Engineer: The target is a MobA-like NTP transferase domain-containing protein from Chloroflexota.

Target sequence: MEASPVKESIARVAGVILAAGASTRLDGLKQLMTFRRRPLVIHSVETALEGHLDPVVVVVGPEGEAVKNALMHHPVHIVENTEPGRGQSSSVHLGLESVQDQVEAVIFLLADMPLVKPDLLKALVEQHRRSLAPVIAPFAQGKRGNPVLFDRRTFHSLREVKGDQGGRAIFSHYPVVQLEWDDSVLFDVDSEEDLRKMREME

Starting minibinder sequence: MKRLREKVRFGGYRFYDEESGKYKNRGVLRLLIKDEDTDKILDYLDEIYDIDADEDVDVDDVLEELREQYREKVQ

Folding the sequences together gives this model.
């Protein structure tokens, strides 16, 4: 019997930054939504790069020119969601399609969580390398946070998710391995008050 | 010829199963190359363990047994 190699993916884990909704939520607050003098999305992109995610993809909305311009010198791929629809799932689909044939797992990062650090991404990747678990999620204070790692075996389910839940919709269908972490995984920026809180945590 | 460890990856994890209210172990075998040797591994695992659902299998024990099984046959 002749050997039949399966598709070899180098043990790569992609980072997909979901920034289509961030354009909507951040447009009216762009100058008020900078953190350390840079747009929030840049922090997530740099965290993904420093965490050695490869490739790094940013899904931007139809009015995402400011995001594209901020990223022009970063080694990332831009995917435009021209119809961000009624939920994050359309951005998940587009980001996943751009990487799914190249990687063994994907981490979806949110553009509005700038406190997430590269060491979390490295820990998610290391846990995945040892376990091949279908879903690895950080937990703090008994709550599931972000970003979450999804093994390639979940990709077909992720392509079927609808609405606003994004990747969260598949948590009831797969085992979830927990990774205990600090509160950065629970903190997202939605308003000026959130920015104030974040600046005080420095 | 490639050694067995170059043809497969093993994984294993422990998770909380809400339906049963217990922690369970699950082993994973991921093929890098599919050939007659890896087909034998899959047949063996299917006879001994339900790869997707064995509730009481310690992942570390599974991996150790597989390493011993294939070390003896390959070396």
């Amino acid at each position: 019997m002749e050997a039949s190699p399966v598709k070899e993916s180098i043990a790569r884990v992609a980072g997909v930054i979901l920034a289509a909704g961030a354009s909507t939520r951040l447009d009216g607050l762009k100058q008020l939504m900078t953190f350390r003098r840079r747009p929030l999305v840049i922090h997530s992109v740099e965290t993904a790069l420093e965490g050695h995610l490869d490739p790094v993809v940013v899904v931007v909305g139809p009015e995402g020119e400011a995001v594209k311009n901020a990223l022009m010198h970063h080694p990332v791929h831009i995917v435009e969601n021209t119809e961000p629809g009624r939920g994050q799932s359309s951005s998940v689909h587009l980001g996943l399609e751009s990487v799914q044939d190249q990687v063994e797992a994907v981490i979806f990062l949110l553009a509005d969580m700038p406190l997430v650090k590269p060491d979390l991404l490295k820990a998610l990747v290391e846990q995945h390398r040892r376990s091949l678990a279908p879903v690895i999620a950080p937990f703090a204070q008994g709550k599931r946070g972000n970003p979450v790692l999804f093994d390639r075996r979940t990709f077909h389910s992720l392509r079927e998710v609808k609405g606003d839940q994004g990747g969260r919709a598949i948590f009831s269908h797969y085992p979830v391995v927990q990774l205990e972490w600090d509160d950065s995984v629970l903190f997202d920026v939605d308003s000026e008050e959130d920015l104030r809180k974040m600046r005080e945590m420095e | 010829m490639k050694r067995l460890r170059e043809k497969v990856r093993f994984g294993g994890y422990r998770f909380y199963d809400e339906e049963s209210g217990k922690y369970k172990n699950r082993g994973v075998l991921r093929l890098l190359i599919k050939d007659e040797d890896t087909d034998k591994i899959l047949d063996y695992l299917d006879e001994i363990y339900d790869i997707d659902a064995d509730e009481d299998v310690d992942v570390d024990d599974v991996l150790e047994e597989l390493r011993e099984q294939y070390r003896e046959k390959v070396q």

Analyst: Every structure and binding outcome here is a prediction from a modeled complex, not a measurement.

Engineer: What does Tyr13 to Trp do in the binder's first strand?

Analyst: It is predicted to weaken binding greatly. Tyrosine lies against the target's Ser131, Ala133, Pro134, Pro175 and Val177, whereas the mutant cannot be placed reliably. The larger ring may not fit that mostly nonpolar patch. The starting design remains the template.

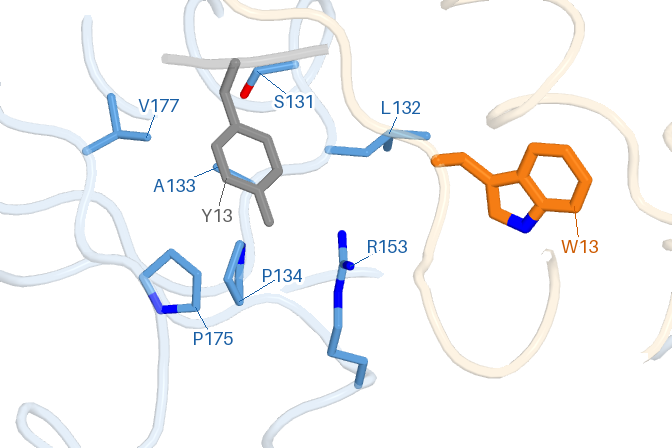
Tyr13 to Trp is overlaid on the earlier pose, with the old side chain gray, the new one orange, and target residues, including Pro134 and Pro175, blue. In every panel, a dashed line is a polar contact in that particular model; the description keeps to bonds found in a majority of the models.

Engineer: And Asp61 to Glu, in the binder's helix?

Analyst: This replacement is expected to enhance affinity, and it enters the template. Neither side chain keeps contact with the target, but the pose shifts. Binder Gly12 and Ile41 gain backbone hydrogen bonds to target Arg130 and Asp101, respectively. Binder Leu32 meets target Glu104, while binder Arg30 leaves target Leu132. The contacts do not reveal what causes the shift.

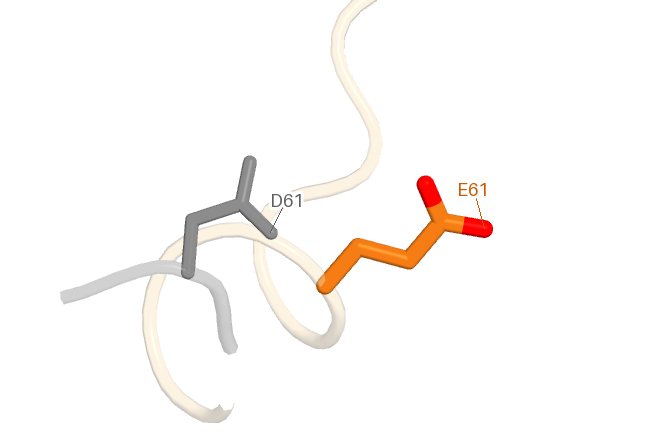
Asp61 to Glu is shown with the old binder overlaid on the new pose and no target residue close enough to draw.

Engineer: What about Phe15 to Tyr, in the first strand?

Analyst: By the model, this mutant is far less likely to bind, so the template stands. Either ring rests on target Pro175. Elsewhere, binder Arg30 regains target Leu132, but binder Tyr13 loses it, and the backbone bond to target Arg130 and binder Leu32's contact with target Glu104 disappear. The cost may be indirect.

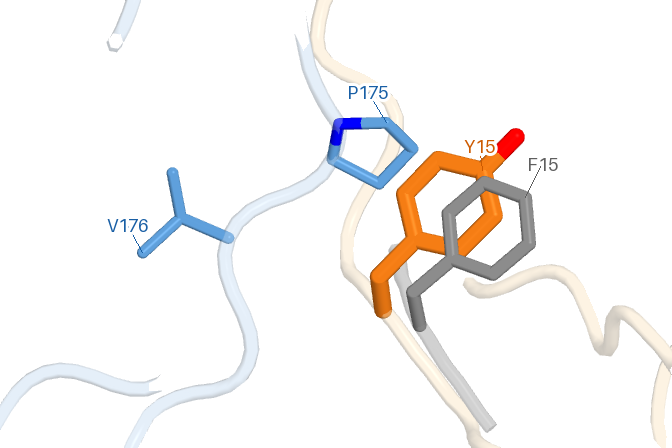
Phe15 to Tyr appears beside target Pro175 and Val176.

Engineer: How does Gly12 to His fare, on the same strand?

Analyst: It is predicted to strengthen binding and is carried forward. The backbone hydrogen bonds to target Arg130 and Ser131 are unchanged. A residue less flexible than glycine may help hold the strand in shape for that pairing.

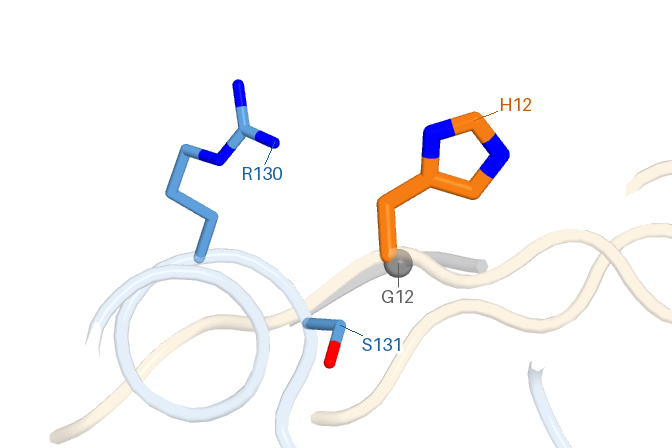
Gly12 to His is shown with target Arg130 and Ser131.

Engineer: Suppose first-strand Arg9 to Gly and Tyr13 to Arg come with Ile41 to Leu, in a loop?

Analyst: Expected affinity falls sharply, and the template stays. In it, binder Arg9 forms a salt bridge with target Glu104, Tyr13 covers the proline patch, and Ile41 lies against target Val103, Glu104 and Arg152. The mutant has no dependable pose. Losing a charge pair and putting charge on a nonpolar surface could each hurt, but the effects cannot be separated.

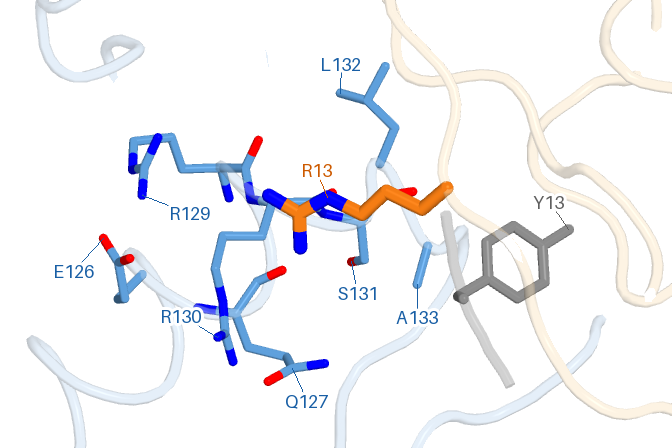
Tyr13 to Arg is overlaid on the earlier pose near target Arg129, Arg130 and Ser131.

Engineer: What of Phe15 to Tyr together with third-strand Tyr44 to Thr and Glu47 to Lys?

Analyst: The model makes this mutant more likely to bind, and it becomes the template. Binder Tyr44 leans on target Arg152 and Arg153, while the smaller threonine touches Arg152 and hydrogen bonds to it. Binder Tyr15 stays on target Pro175, position 47 makes no lasting contact, and Arg30 regains target Leu132. The new hydrogen bond may help, though no replacement can take sole credit. Tyr15, unfavorable alone earlier, is acceptable in this setting.

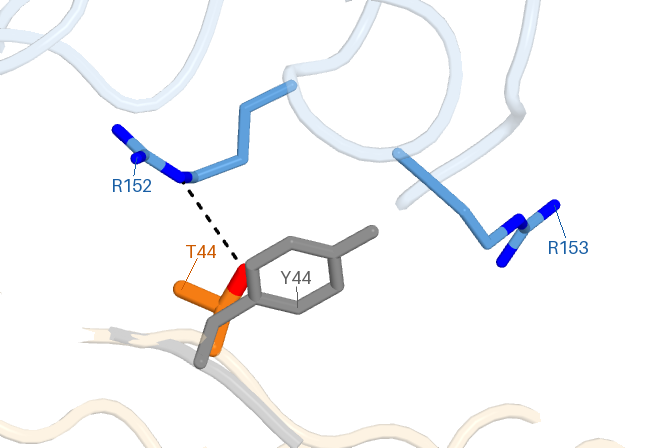
Tyr44 to Thr appears with target Arg152 and Arg153.

Engineer: And Arg9 to Tyr, Arg14 to Tyr and Tyr15 to Arg, all in the first strand?

Analyst: Together they are expected to reduce affinity and are not kept. Binder Tyr9 hydrogen bonds to target Glu104, but lacks arginine's salt bridge there, its contact with target Leu132 and its bond to the target's Arg129 backbone. Position 14 stops grazing target Val177, while Arg15 still meets target Pro175. Binder Arg30 also loses its hold on Glu104 and Leu132. Leaving Glu104 without these charged partners may contribute.

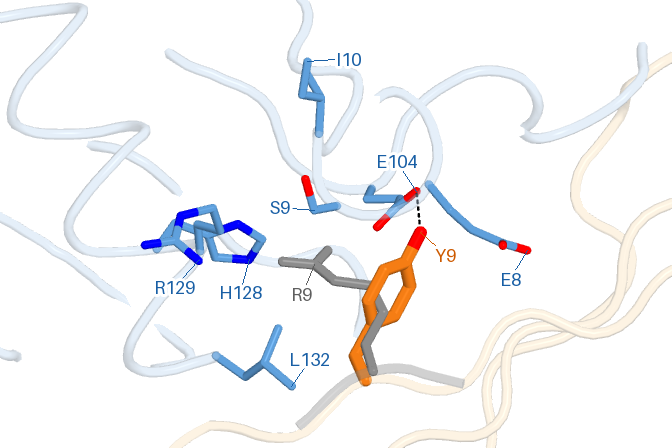
Arg9 to Tyr is shown near target Glu104, Arg129 and Leu132.

Engineer: What happens with Ile48 to Val, in the third strand?

Analyst: Predicted binding is about the same, and the template keeps isoleucine. It rests against target Arg153, which the shorter valine only brushes, so close packing here seems dispensable.

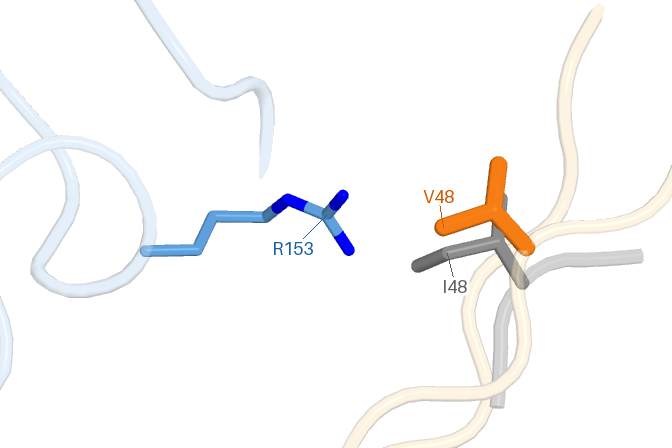
Ile48 to Val appears beside target Arg153.

Engineer: How about first-strand Glu6 to Gln, with Tyr13 to Met and Ile41 to Leu?

Analyst: Binding is predicted to weaken greatly, so none is kept. Position 6 has no stable contact either way. Binder Met13 retains much of the proline patch but loses target Ser131 and Leu132. Binder Leu41 gives up isoleucine's backbone bond to target Asp101 and its packing on Val103 and Arg152, and binder Lys40 no longer rests on Asp101. Both the thinner coverage and the loosened loop could matter.

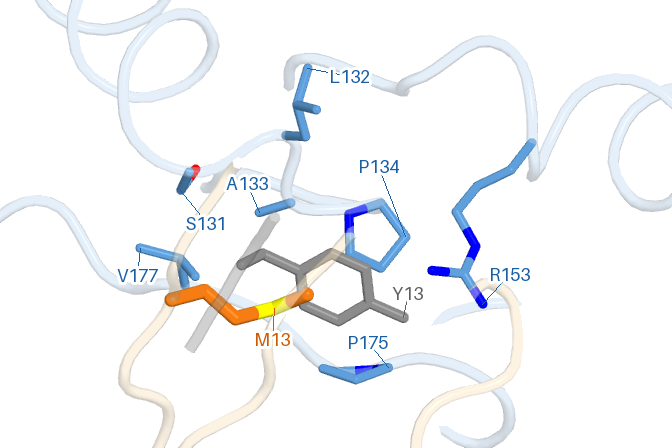
Tyr13 to Met is shown with target Ala133, Pro134, Pro175 and Val177.

Engineer: What does His12 to Ser do?

Analyst: Expected affinity is essentially unchanged, and histidine stays. Serine makes the same backbone bonds to target Arg130 and Ser131, suggesting that the main chain matters more here than the histidine ring.

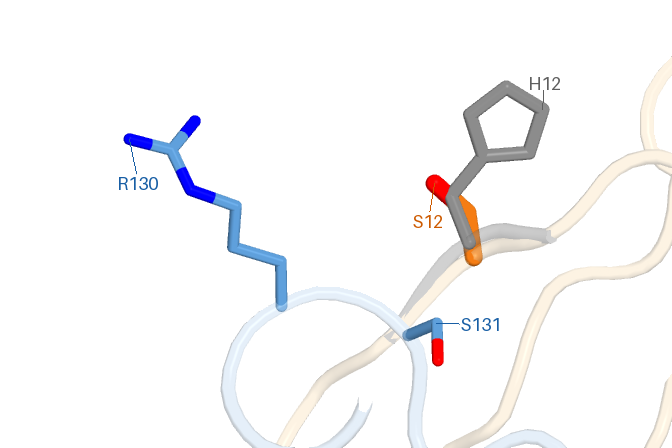
His12 to Ser appears with target Arg130 and Ser131.

Engineer: And Arg9 to His?

Analyst: By the model, it is about as likely to bind, leaving the template as it is. Histidine still touches target Leu132, loses the bond to target Arg129, and trades the salt bridge with target Glu104 for a hydrogen bond, which apparently suffices.

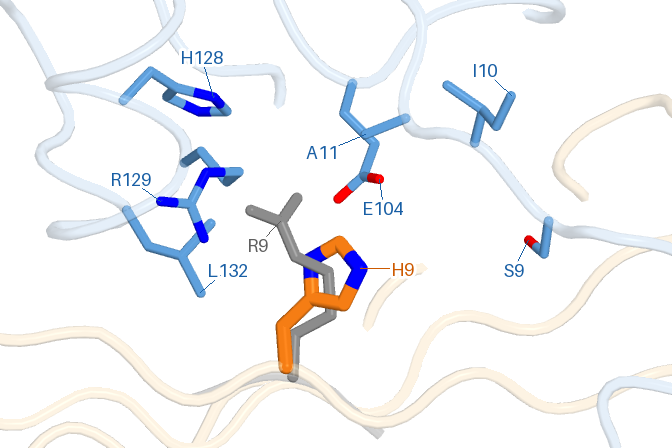
Arg9 to His is shown near target Glu104, Arg129 and Leu132.

Engineer: What about Arg9 to Gln?

Analyst: Predicted binding again holds level, and arginine stays. Glutamine hydrogen bonds to target Glu104 without arginine's other contacts. Binder Arg30 loses its salt bridge to that glutamate, while binder Ile41 settles against it. Position 9 does not seem to need a charge.

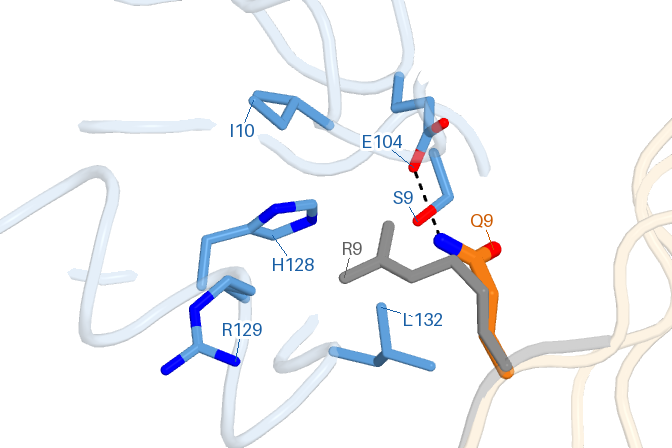
Arg9 to Gln appears among target Glu104, His128 and Leu132.

Engineer: Suppose Arg9 to Leu joins second-strand Arg30 to Lys and third-strand Asp46 to Trp?

Analyst: That is expected to reduce affinity severely, and the template stands. No trustworthy pose emerges. In the template, binder Arg9 pairs with target Glu104, binder Arg30 with target Glu104 and Asp151, and binder Asp46 with target Arg153. Leucine and tryptophan cannot form salt bridges, and lysine spans neighboring acids less readily than arginine, so the polar network may fail as a whole.

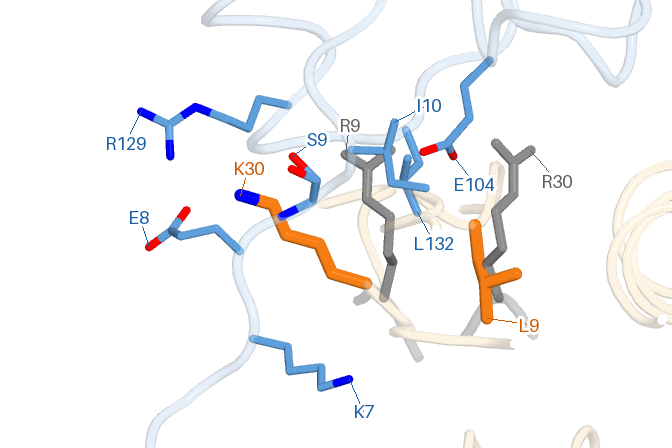
Arg30 to Lys and Arg9 to Leu are overlaid on the earlier pose near target Glu104, Arg129 and Leu132.

Engineer: And first-strand Lys7 to Tyr, with Tyr15 to Met and Arg30 to Tyr?

Analyst: The model finds this mutant much less likely to bind, so it is set aside. It has no reliable placement, whereas the template's Lys7 bonds to the backbone of target Glu8, its Tyr15 covers target Pro175, and its Arg30 bridges the target's acids. Removing positive charge near those acids is one possible cause.

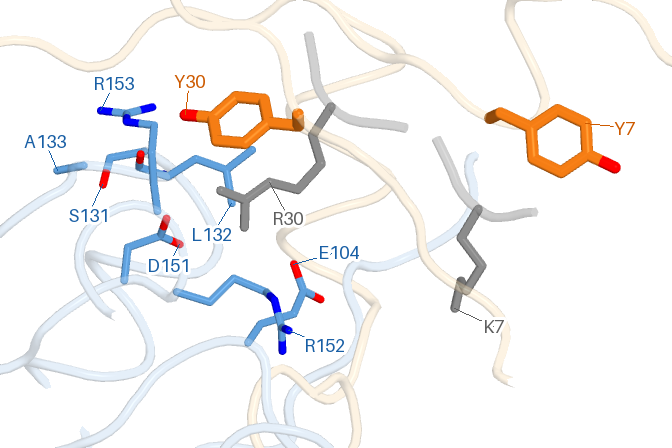
Arg30 to Tyr and Lys7 to Tyr are overlaid on the earlier pose with target Glu104, Leu132 and Asp151.

Engineer: What does Arg30 to Gln do alone?

Analyst: It is predicted to weaken binding, and arginine remains. Glutamine still lies on target Leu132 but loses the salt bridges to target Glu104 and Asp151. Binder Lys7 and Ile41 pick up Glu104, while binder Arg9 lets go of target Arg129. Since the Arg9 to Gln mutant tolerates losing Arg30's bridge to Glu104, the one to Asp151 may matter more.

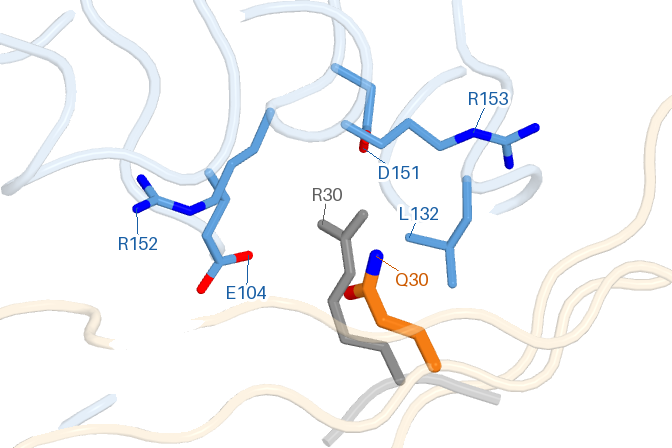
Arg30 to Gln is shown with target Glu104, Leu132 and Asp151.

Engineer: How does Tyr13 to Asp fare?

Analyst: Expected affinity drops, so tyrosine stays. Aspartate reaches only target Ser131 and Val177, and a short, charged group probably suits this patch poorly. Binder His12 also loses its backbone bond to Ser131, and binder Arg9 leaves target Arg129 and Leu132.

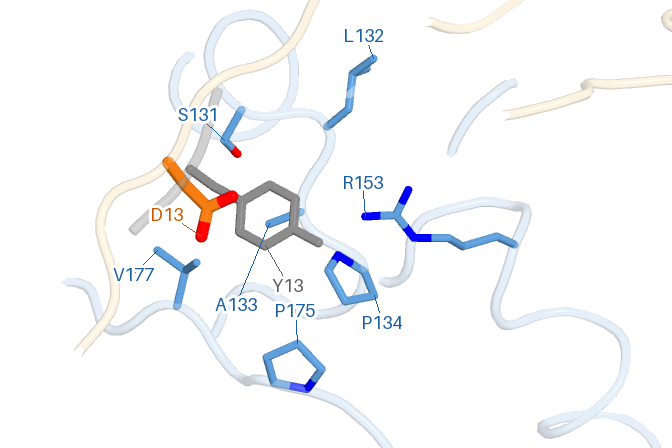
Tyr13 to Asp appears near target Ser131, Pro134, Pro175 and Val177.

Engineer: And His12 to Phe, Tyr13 to Glu and Asp46 to Glu?

Analyst: Predicted binding is much weaker, and the template is unchanged. Binder Phe12 keeps the backbone bond to target Arg130 but not Ser131, and binder Glu13 merely skims the proline patch. Binder Glu46 still pairs with target Arg153 but no longer packs against it. Binder Arg9 switches its backbone partner from target Arg129 to Ser9, and binder Arg30 loses target Glu104 and Leu132. Uncovering the patch plausibly contributes, though it is not isolated here.

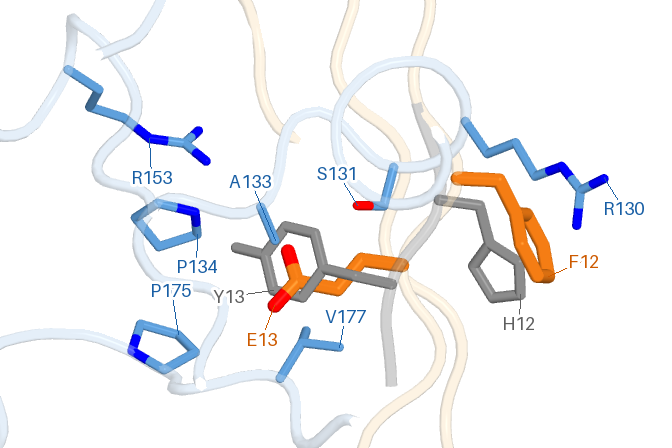
Tyr13 to Glu and His12 to Phe are shown with target Arg130, Ser131, Pro134 and Pro175.

Engineer: Which design is best overall?

Analyst: The template carrying Gly12 to His, Phe15 to Tyr, Tyr44 to Thr, Glu47 to Lys and Asp61 to Glu. By the model, it is far more likely to bind than the start, and its interface is confidently predicted.

Final sequence: MKRLREKVRFGHYRYYDEESGKYKNRGVLRLLIKDEDTDKILDTLDKIYDIDADEDVDVDEVLEELREQYREKVQ

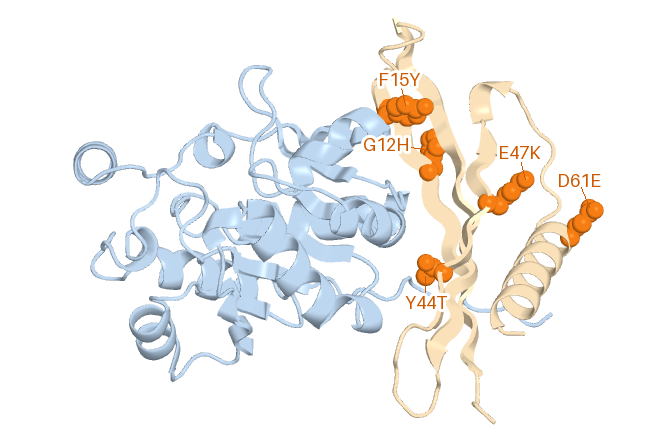
The whole final complex shows the target in pale blue, the binder in pale orange, and side chains that differ from the start as orange spheres.

Engineer: What does this target want from a binder?

Analyst: The predictions favor a strand whose backbone pairs with target Arg130 and Ser131, with histidine or serine rather than glycine at binder position 12. Beside it, they favor Tyr13 on the patch around target Pro134 and Pro175, with an aromatic ring at 15 whose best identity depends on context. Binder Arg30 suits target Glu104 and Asp151, while position 9 accepts arginine, histidine or glutamine as a polar partner for Glu104.

The favored design also holds Ile41 by target Asp101, Thr44 on target Arg152 and Asp46 on target Arg153, although those positions change only in combinations. Position 48 tolerates valine, and Glu61 is preferred despite having no steady contact. The predictions argue against tryptophan or a charged residue at 13, against replacing Arg30, and against combinations that pull the Ile41 loop off the target.